Residue swaps in a nanobody against D-alanine--poly(phosphoribitol) ligase subunit 2

The target is D-alanine--poly(phosphoribitol) ligase subunit 2 from Eubacteriales: MNELLEILHEINPATEFKGRTDLVDSGDLDSMSLVMLVSELNDEFDITIRVTDITPENFNSTENIMKLIHRLQSED

The starting nanobody, numbered sequentially along its chain, is: QLQLVESGGGLVQAGGSMRLSCAASGSIESDSMGWHRQAPGKQRELVAAIYRNFEYIDDSVKGRFTISRDNTKNTVYLQMNSLKVEDTAVYYCARRTFKGSGITYWGQGTQVTVSS

Co-folded model of the target and the binder:
Amino acid sequence: MNELLEILHEINPATEFKGRTDLVDSGDLDSMSLVMLVSELNDEFDITIRVTDITPENFNSTENIMKLIHRLQSED
Amino acid sequence: QLQLVESGGGLVQAGGSMRLSCAASGSIESDSMGWHRQAPGKQRELVAAIYRNFEYIDDSVKGRFTISRDNTKNTVYLQMNSLKVEDTAVYYCARRTFKGSGITYWGQGTQVTVSS
Repeated sequence: MNELLEILHEINPATEFKGRTDLVDSGDLDSMSLVMLVSELNDEFDITIRVTDITPENFNSTENIMKLIHRLQSED
Repeated sequence: QLQLVESGGGLVQAGGSMRLSCAASGSIESDSMGWHRQAPGKQRELVAAIYRNFEYIDDSVKGRFTISRDNTKNTVYLQMNSLKVEDTAVYYCARRTFKGSGITYWGQGTQVTVSS
């Protein structure tokens, strides 16, 4: 979680991410920031987020982003 | 001052090819660079983007459009092949810097018109 919040702050320093459920729906994570976020998360957590994983359900909250990350880390 | 200069748009027949260029005023190595398009009566949509080793290509243009960049010229390209009438739109270059302002910067747009 701390690693995710640090990456998000580096991408969008003006946004408060904790407690939000509308990060994509609000536009705070726009298309250009999502492309950047995916690349940084893949490197940080040694995972492969696919384009099909980039959905509002997965990215609207930091909790759901962490769930996606943990799911991808555990997939065989 | 971050500036984006788009070029390469115009009129082309269906099945043809066209290359758009977007020149930036500074280094793009730490940037997410992308192309969006807005067709008449539609919302602006992401077509392609590149950041570090990650490339996004929208399904509607996959296999036809290719995004690339030249870091020595601080320029990103959109190669458009097998153009269709439905590709007609204003194409916008966009830029966002990692550890930057947190703002996405937009070019002025270049018109691409595909005639049948």

All structures and outcomes here come from computation, not experiment.

The first variant is Y56E/R96K. In CDR2, binder Y56 rests on target V51; in CDR3, R96 pairs with target D30, hydrogen-bonds to the I11 backbone and contacts M32, S33 and M36. With both swaps installed, the binder is predicted to be superior, and both are carried forward. E56 hydrogen-bonds to target S31, while K96 trades the salt bridge for hydrogen bonds to target N12 and S33 and lies against I11, M32 and M36. Lysine may fit this partly nonpolar site better, although neither swap is isolated.

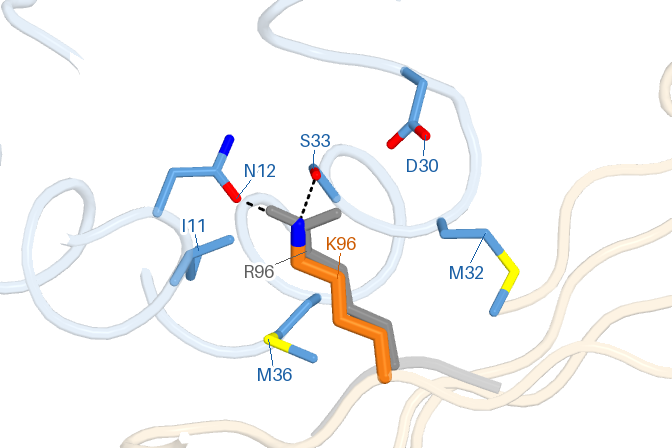
R96K is shown with the old side chain gray, the new one orange and target I11, N12, D30, M32, S33 and M36 blue. Dashes in these pictures mark polar contacts in a single prediction; the description keeps to bonds found in a majority of the models.

E56L/S101D replaces the glutamate bonded to target S31 and a serine grazing target P13. In the model, the pair seems to help binding, and it joins the best design so far. L56 nestles against target S31, V35 and V51, while D101 stays peripheral, so covering the valines is the likelier benefit.

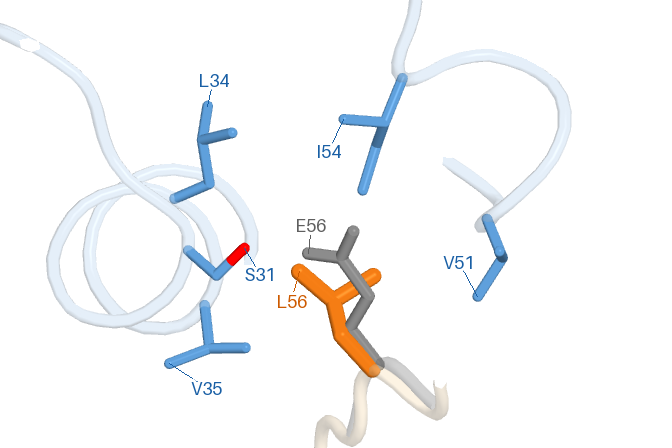
E56L is shown with target S31, V35 and V51.

L56Q/D101F revisits that leucine and the aspartate near target P13. On the computed evidence, this is a large loss for binding, and it is discarded. Q56 only hydrogen-bonds to target S31, and F101 hardly engages. A polar bond probably cannot replace the nonpolar packing.

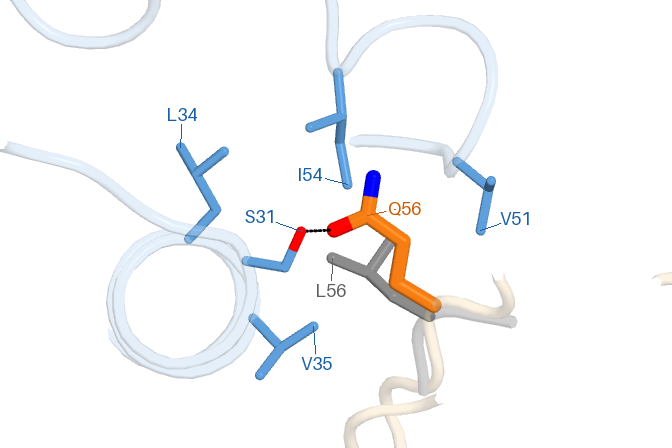
L56Q is shown with target S31, V35 and V51.

K96R/G100H changes the lysine contacting target I11, N12, M32 and M36, and a glycine skirting target E10 and P13. Once evaluated, this variant is predicted to bind more weakly than the best design so far, which stands. R96 regains the salt bridge to target D30 but leaves I11, N12 and M36; H100 remains marginal. Lysine's contacts appear to outweigh the charge pair.

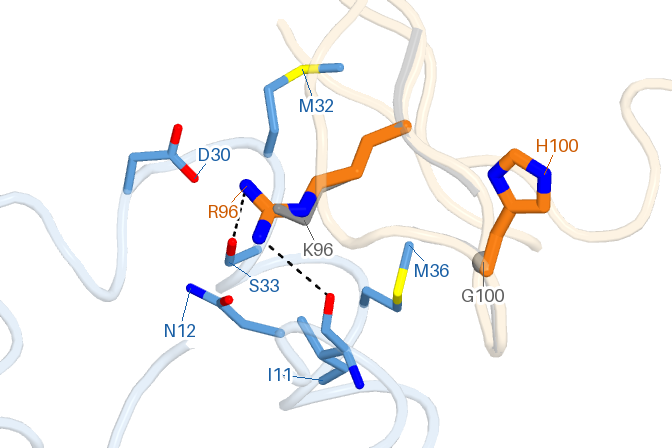
K96R/G100H is shown with target I11, N12, D30 and M32.

R52F/K96F replaces the same lysine and the CDR2 arginine that pairs with target E40 and D43. With these installed, the binder is expected to be far inferior, and neither is kept. F96 lies against target I11, M32, S33 and M36 without hydrogen bonding, and F52 finds no stable partner. Losing polar interactions at both sites is the likely cost.

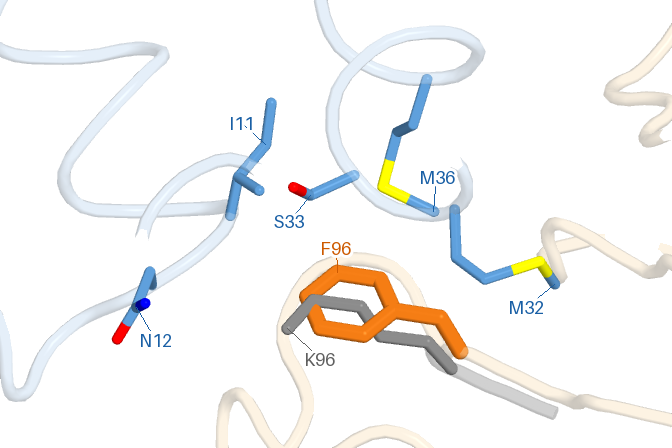
K96F is shown with target I11, N12, M32, S33 and M36.

A94I/G100I enlarges a CDR3 alanine touching target M32 and the glycine near target E10 and P13. These swaps seem to hurt modelled binding greatly and are dropped. I94 still meets target M32, but binder H36 no longer does, and I100 has no lasting contact. Crowding around the methionine or a stiffened loop could be responsible.

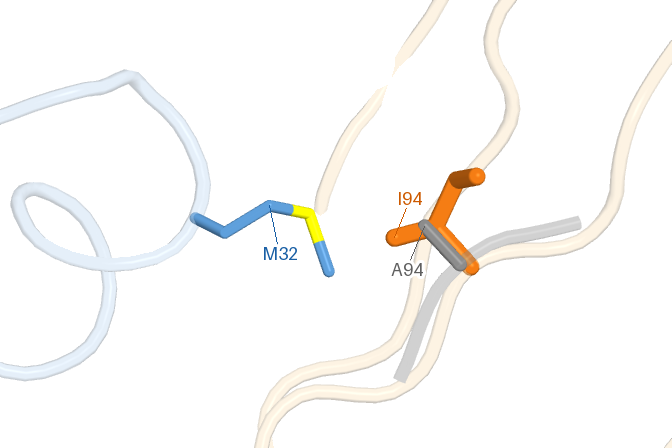
A94I is shown with target M32.

A49I/Y51K alters CDR2, where A49 touches target V35 and Y51 spans target V35, M36, S39 and E40, hydrogen-bonding to E40. By prediction, this is a loss for binding, and it is set aside. K51 forms a salt bridge with target E40 but leaves V35. I49 additionally reaches target S31 and M32, while binder L46 and L56 lose target S31. The new contacts may not repay the missing ring and displaced neighbours.

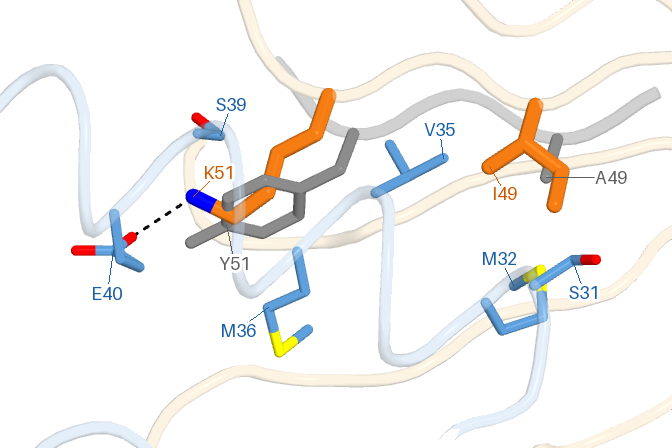
A49I/Y51K is shown with target S31, M32, V35 and E40.

F98L/G102Y changes a CDR3 ring resting on target E10, I11, M36 and E40, and a glycine brushing target I11, N12 and P13. On evaluation, predicted binding is weaker than for the best design so far, which is retained. L98 keeps the ring's partners, and Y102 hydrogen-bonds to the target backbone at G27, D28 and D30. Binder K96 shifts from target I11 and N12 to D30, which may offset these additions.

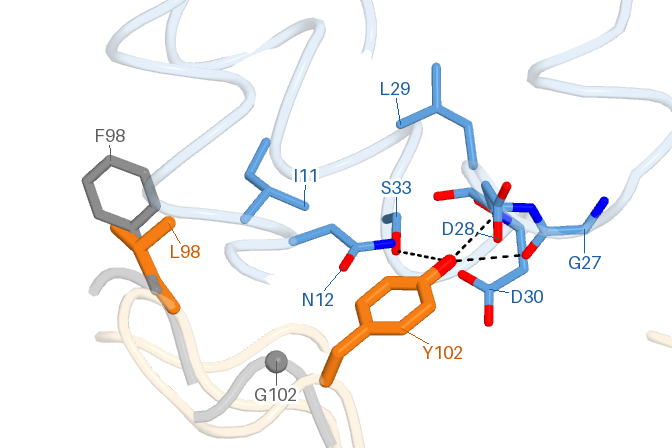
F98L/G102Y is shown with target I11, N12, G27, D28 and D30.

F54W/G102L enlarges that glycine and the CDR2 ring covering target V35, V38, V51 and I54. With both in place, the binder is predicted to be much inferior, and neither is kept. W54 retains those partners, and L102 meets target I11 and P13. Binder K96 again abandons target I11 and N12 for D30, suggesting that bulk at position 102 displaces it.

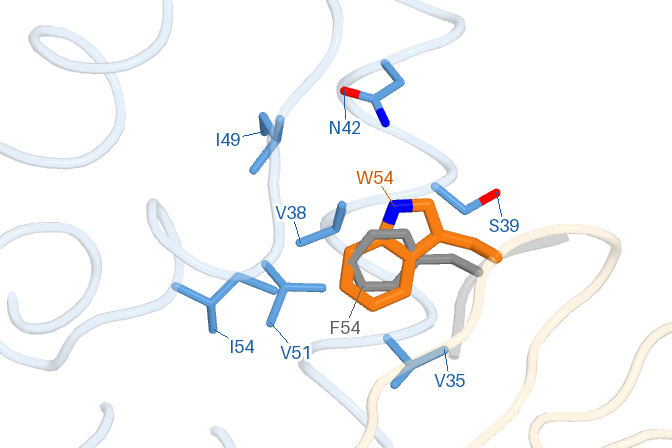
F54W is shown with target V35, V38, V51 and I54.

Y51N/F54L shrinks the tyrosine bonded to target E40 and the phenylalanine on the valine-rich patch. The pair seems to hurt computed binding and is dropped. N51 makes a backbone hydrogen bond with target S39 but loses E40, and L54 loses target I54. The smaller side chains probably cover too little surface.

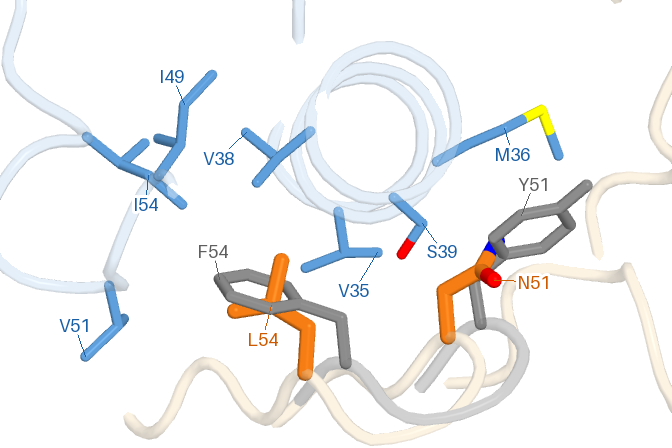
Y51N/F54L is shown with target V35, S39, V51 and I54.

K96F/T97F replaces the lysine bonded to target N12 and a threonine scarcely reaching target M36. Judged by the model, this is a large loss for binding, and it is discarded. F96 again packs without hydrogen bonding, F97 remains peripheral, and binder F98 loses target I11. Both variants containing K96F fare badly, which implicates that swap without isolating it.

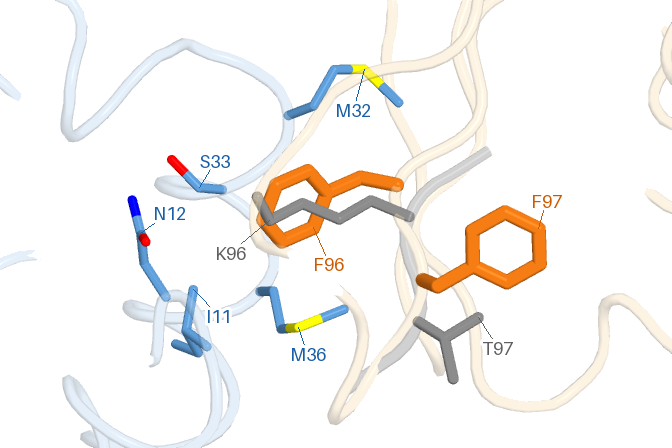
K96F/T97F is shown with target I11, N12, M32 and M36.

D31L/A49W changes a CDR1 aspartate at the edge of target M36 and the alanine on target V35. Once evaluated, this variant is expected to bind far more weakly than the best design so far, which stands. L31 makes no persistent contact. W49 moves onto target M32, which binder H36 and A94 both lose, suggesting that the indole is too large here.

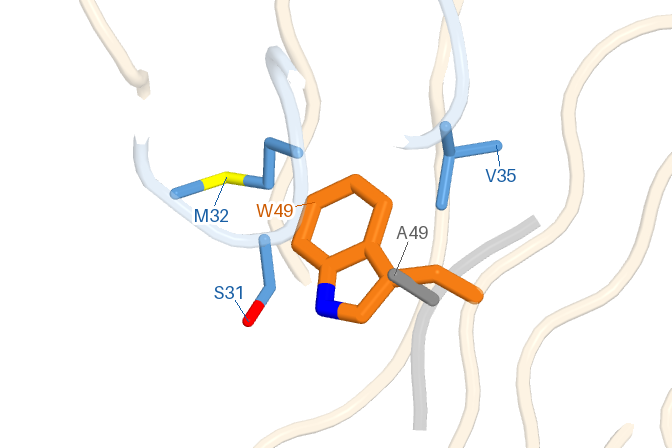
A49W is shown with target S31, M32 and V35.

S32A/R95Y replaces a CDR1 serine that touches target M32 and M36 and bonds to the M32 backbone, plus an arginine grazing target M32. With these installed, the binder is predicted to be superior and becomes the best design so far. A32 keeps only target M36, Y95 remains marginal, and binder A94 loses target M32. The contacts do not explain the gain.

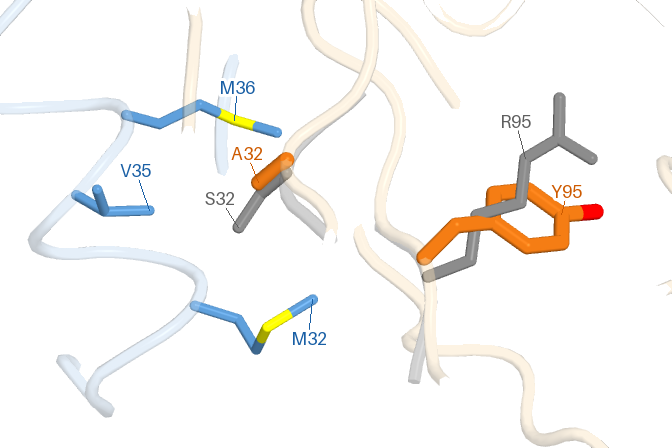
S32A/R95Y is shown with target M32, V35 and M36.

Y51T/F98I replaces rings that both lean on target M36 and E40. The swaps seem to hurt modelled binding severely and are dropped. I98 keeps its predecessor's partners, whereas T51 hydrogen-bonds to target S39 but loses M36 and E40. Binder F54 and L56 also shed contacts, so the tyrosine may support CDR2 packing more widely.

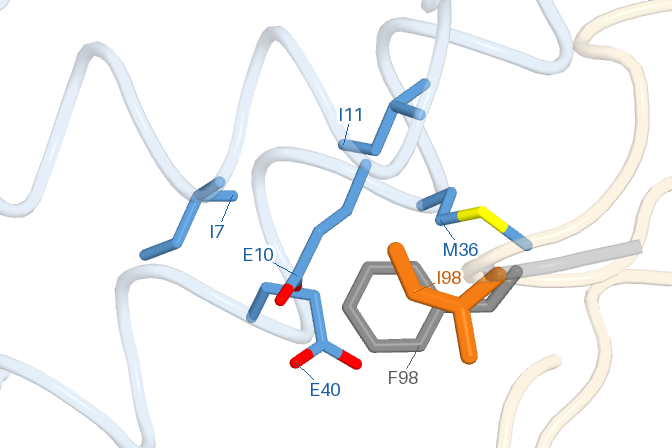
F98I is shown with target E10, I11, M36 and E40.

G34D/F54H changes a CDR1 glycine close to target M32 and the ring on target V35, V38, V51 and I54. On the computed evidence, this is a loss for binding, and it is set aside. D34 bonds to target S31 and touches M32, while H54 turns to hydrogen-bond with target S39 and N42. Uncovering the nonpolar patch probably outweighs these bonds.

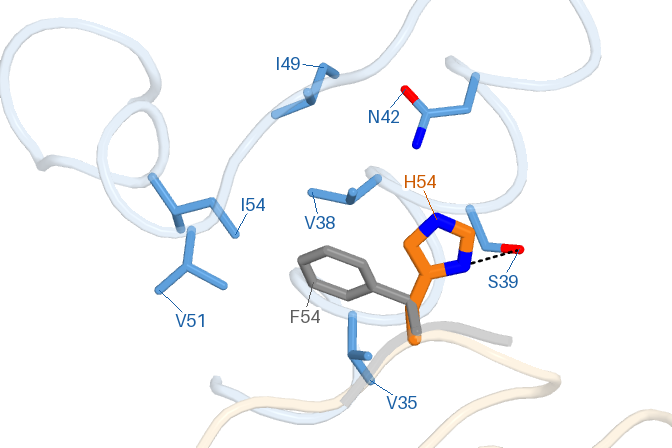
F54H is shown with target V35, V38, S39, N42 and V51.

F54Y/F98Y adds hydroxyls to the ring on that patch and the ring over target E10, I11, M36 and E40. On evaluation, predicted binding is weaker than for the best design so far, which is retained. Y98 keeps the same partners. Y54 bonds to the target V51 backbone, but neither it nor binder L56 still packs against that valine, a plausible source of the loss.

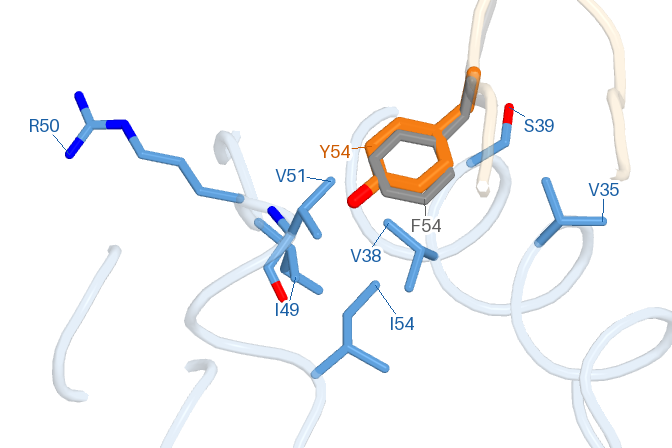
F54Y is shown with target V35, V38, V51 and I54.

Y51H/L56Y changes the tyrosine lying along the target helix from V35 to E40 and the leucine on target S31, V35 and V51. With both in place, the binder is expected to be far inferior, and neither is kept. H51 still bonds to target E40 but loses V35, Y56 touches only target V51, and binder F54 loses target V51 and I54. The nonpolar cluster appears disrupted.

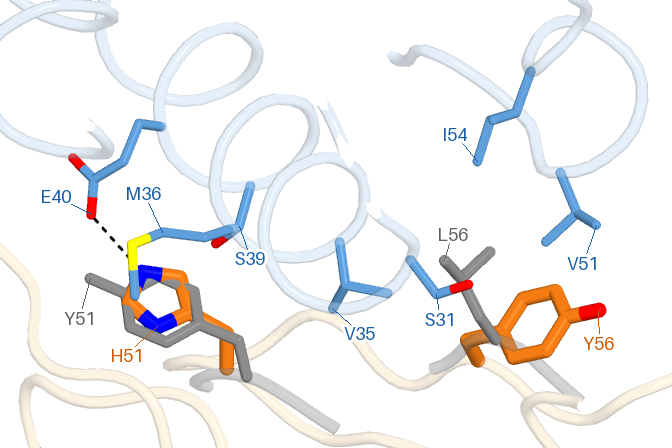
Y51H/L56Y is shown with target V35, E40, V51 and I54.

F54N/G102A replaces the ring on the target's valine-rich patch and the glycine beside target I11, N12 and P13. The pair seems to hurt predicted binding greatly and is discarded. A102 touches target P13, N54 engages only target S39, and binder L56 exchanges target V51 for I54. As with histidine, a polar residue at position 54 probably leaves the patch poorly covered.

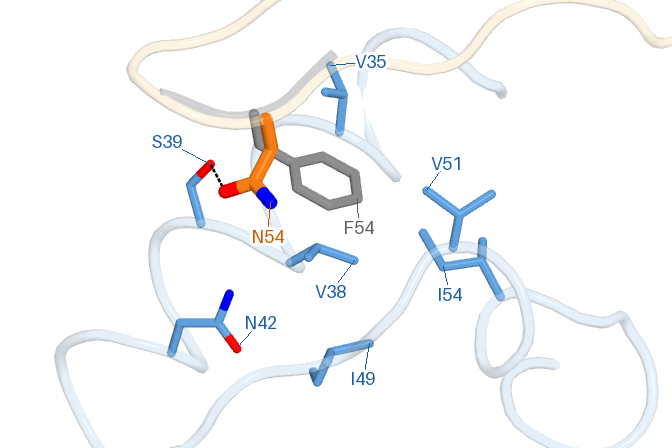
F54N is shown with target V35, V38, S39, V51 and I54.

The overall best design, S32A/Y56L/R95Y/R96K/S101D, has a confidently modelled interface and is predicted to bind far better than the starting nanobody: QLQLVESGGGLVQAGGSMRLSCAASGSIESDAMGWHRQAPGKQRELVAAIYRNFELIDDSVKGRFTISRDNTKNTVYLQMNSLKVEDTAVYYCAYKTFKGDGITYWGQGTQVTVSS

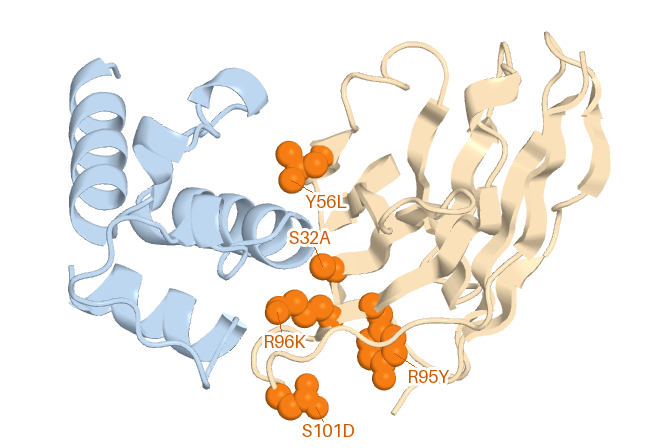
The final complex is shown with the target pale blue, the binder pale orange and the side chains that differ from the start as orange spheres.

The predictions favor a binder whose CDR2 covers the target's nonpolar patch at V35, V38, V51 and I54, using phenylalanine at position 54 and leucine at 56. Beside them, binder Y51 supplies a ring along the helix and a hydrogen bond to target E40, and binder R52 supplies positive charge for target E40 and D43. In CDR3, lysine at 96 and phenylalanine at 98 are preferred around target I11 and M36, while binder K99 holds target E10 through the backbone. Binder A32 and Y95 are favored together, for unclear reasons.

Because the swaps come in pairs, preferences at single positions remain inferences. With that caution, the predictions favor keeping binder positions 49, 94, 100 and 102 small, and avoiding polar groups at 54 and 56, a ring at 96, and replacement of Y51 or R52. Extra hydrogen bonds or salt bridges are generally not expected to help when they cost nonpolar packing.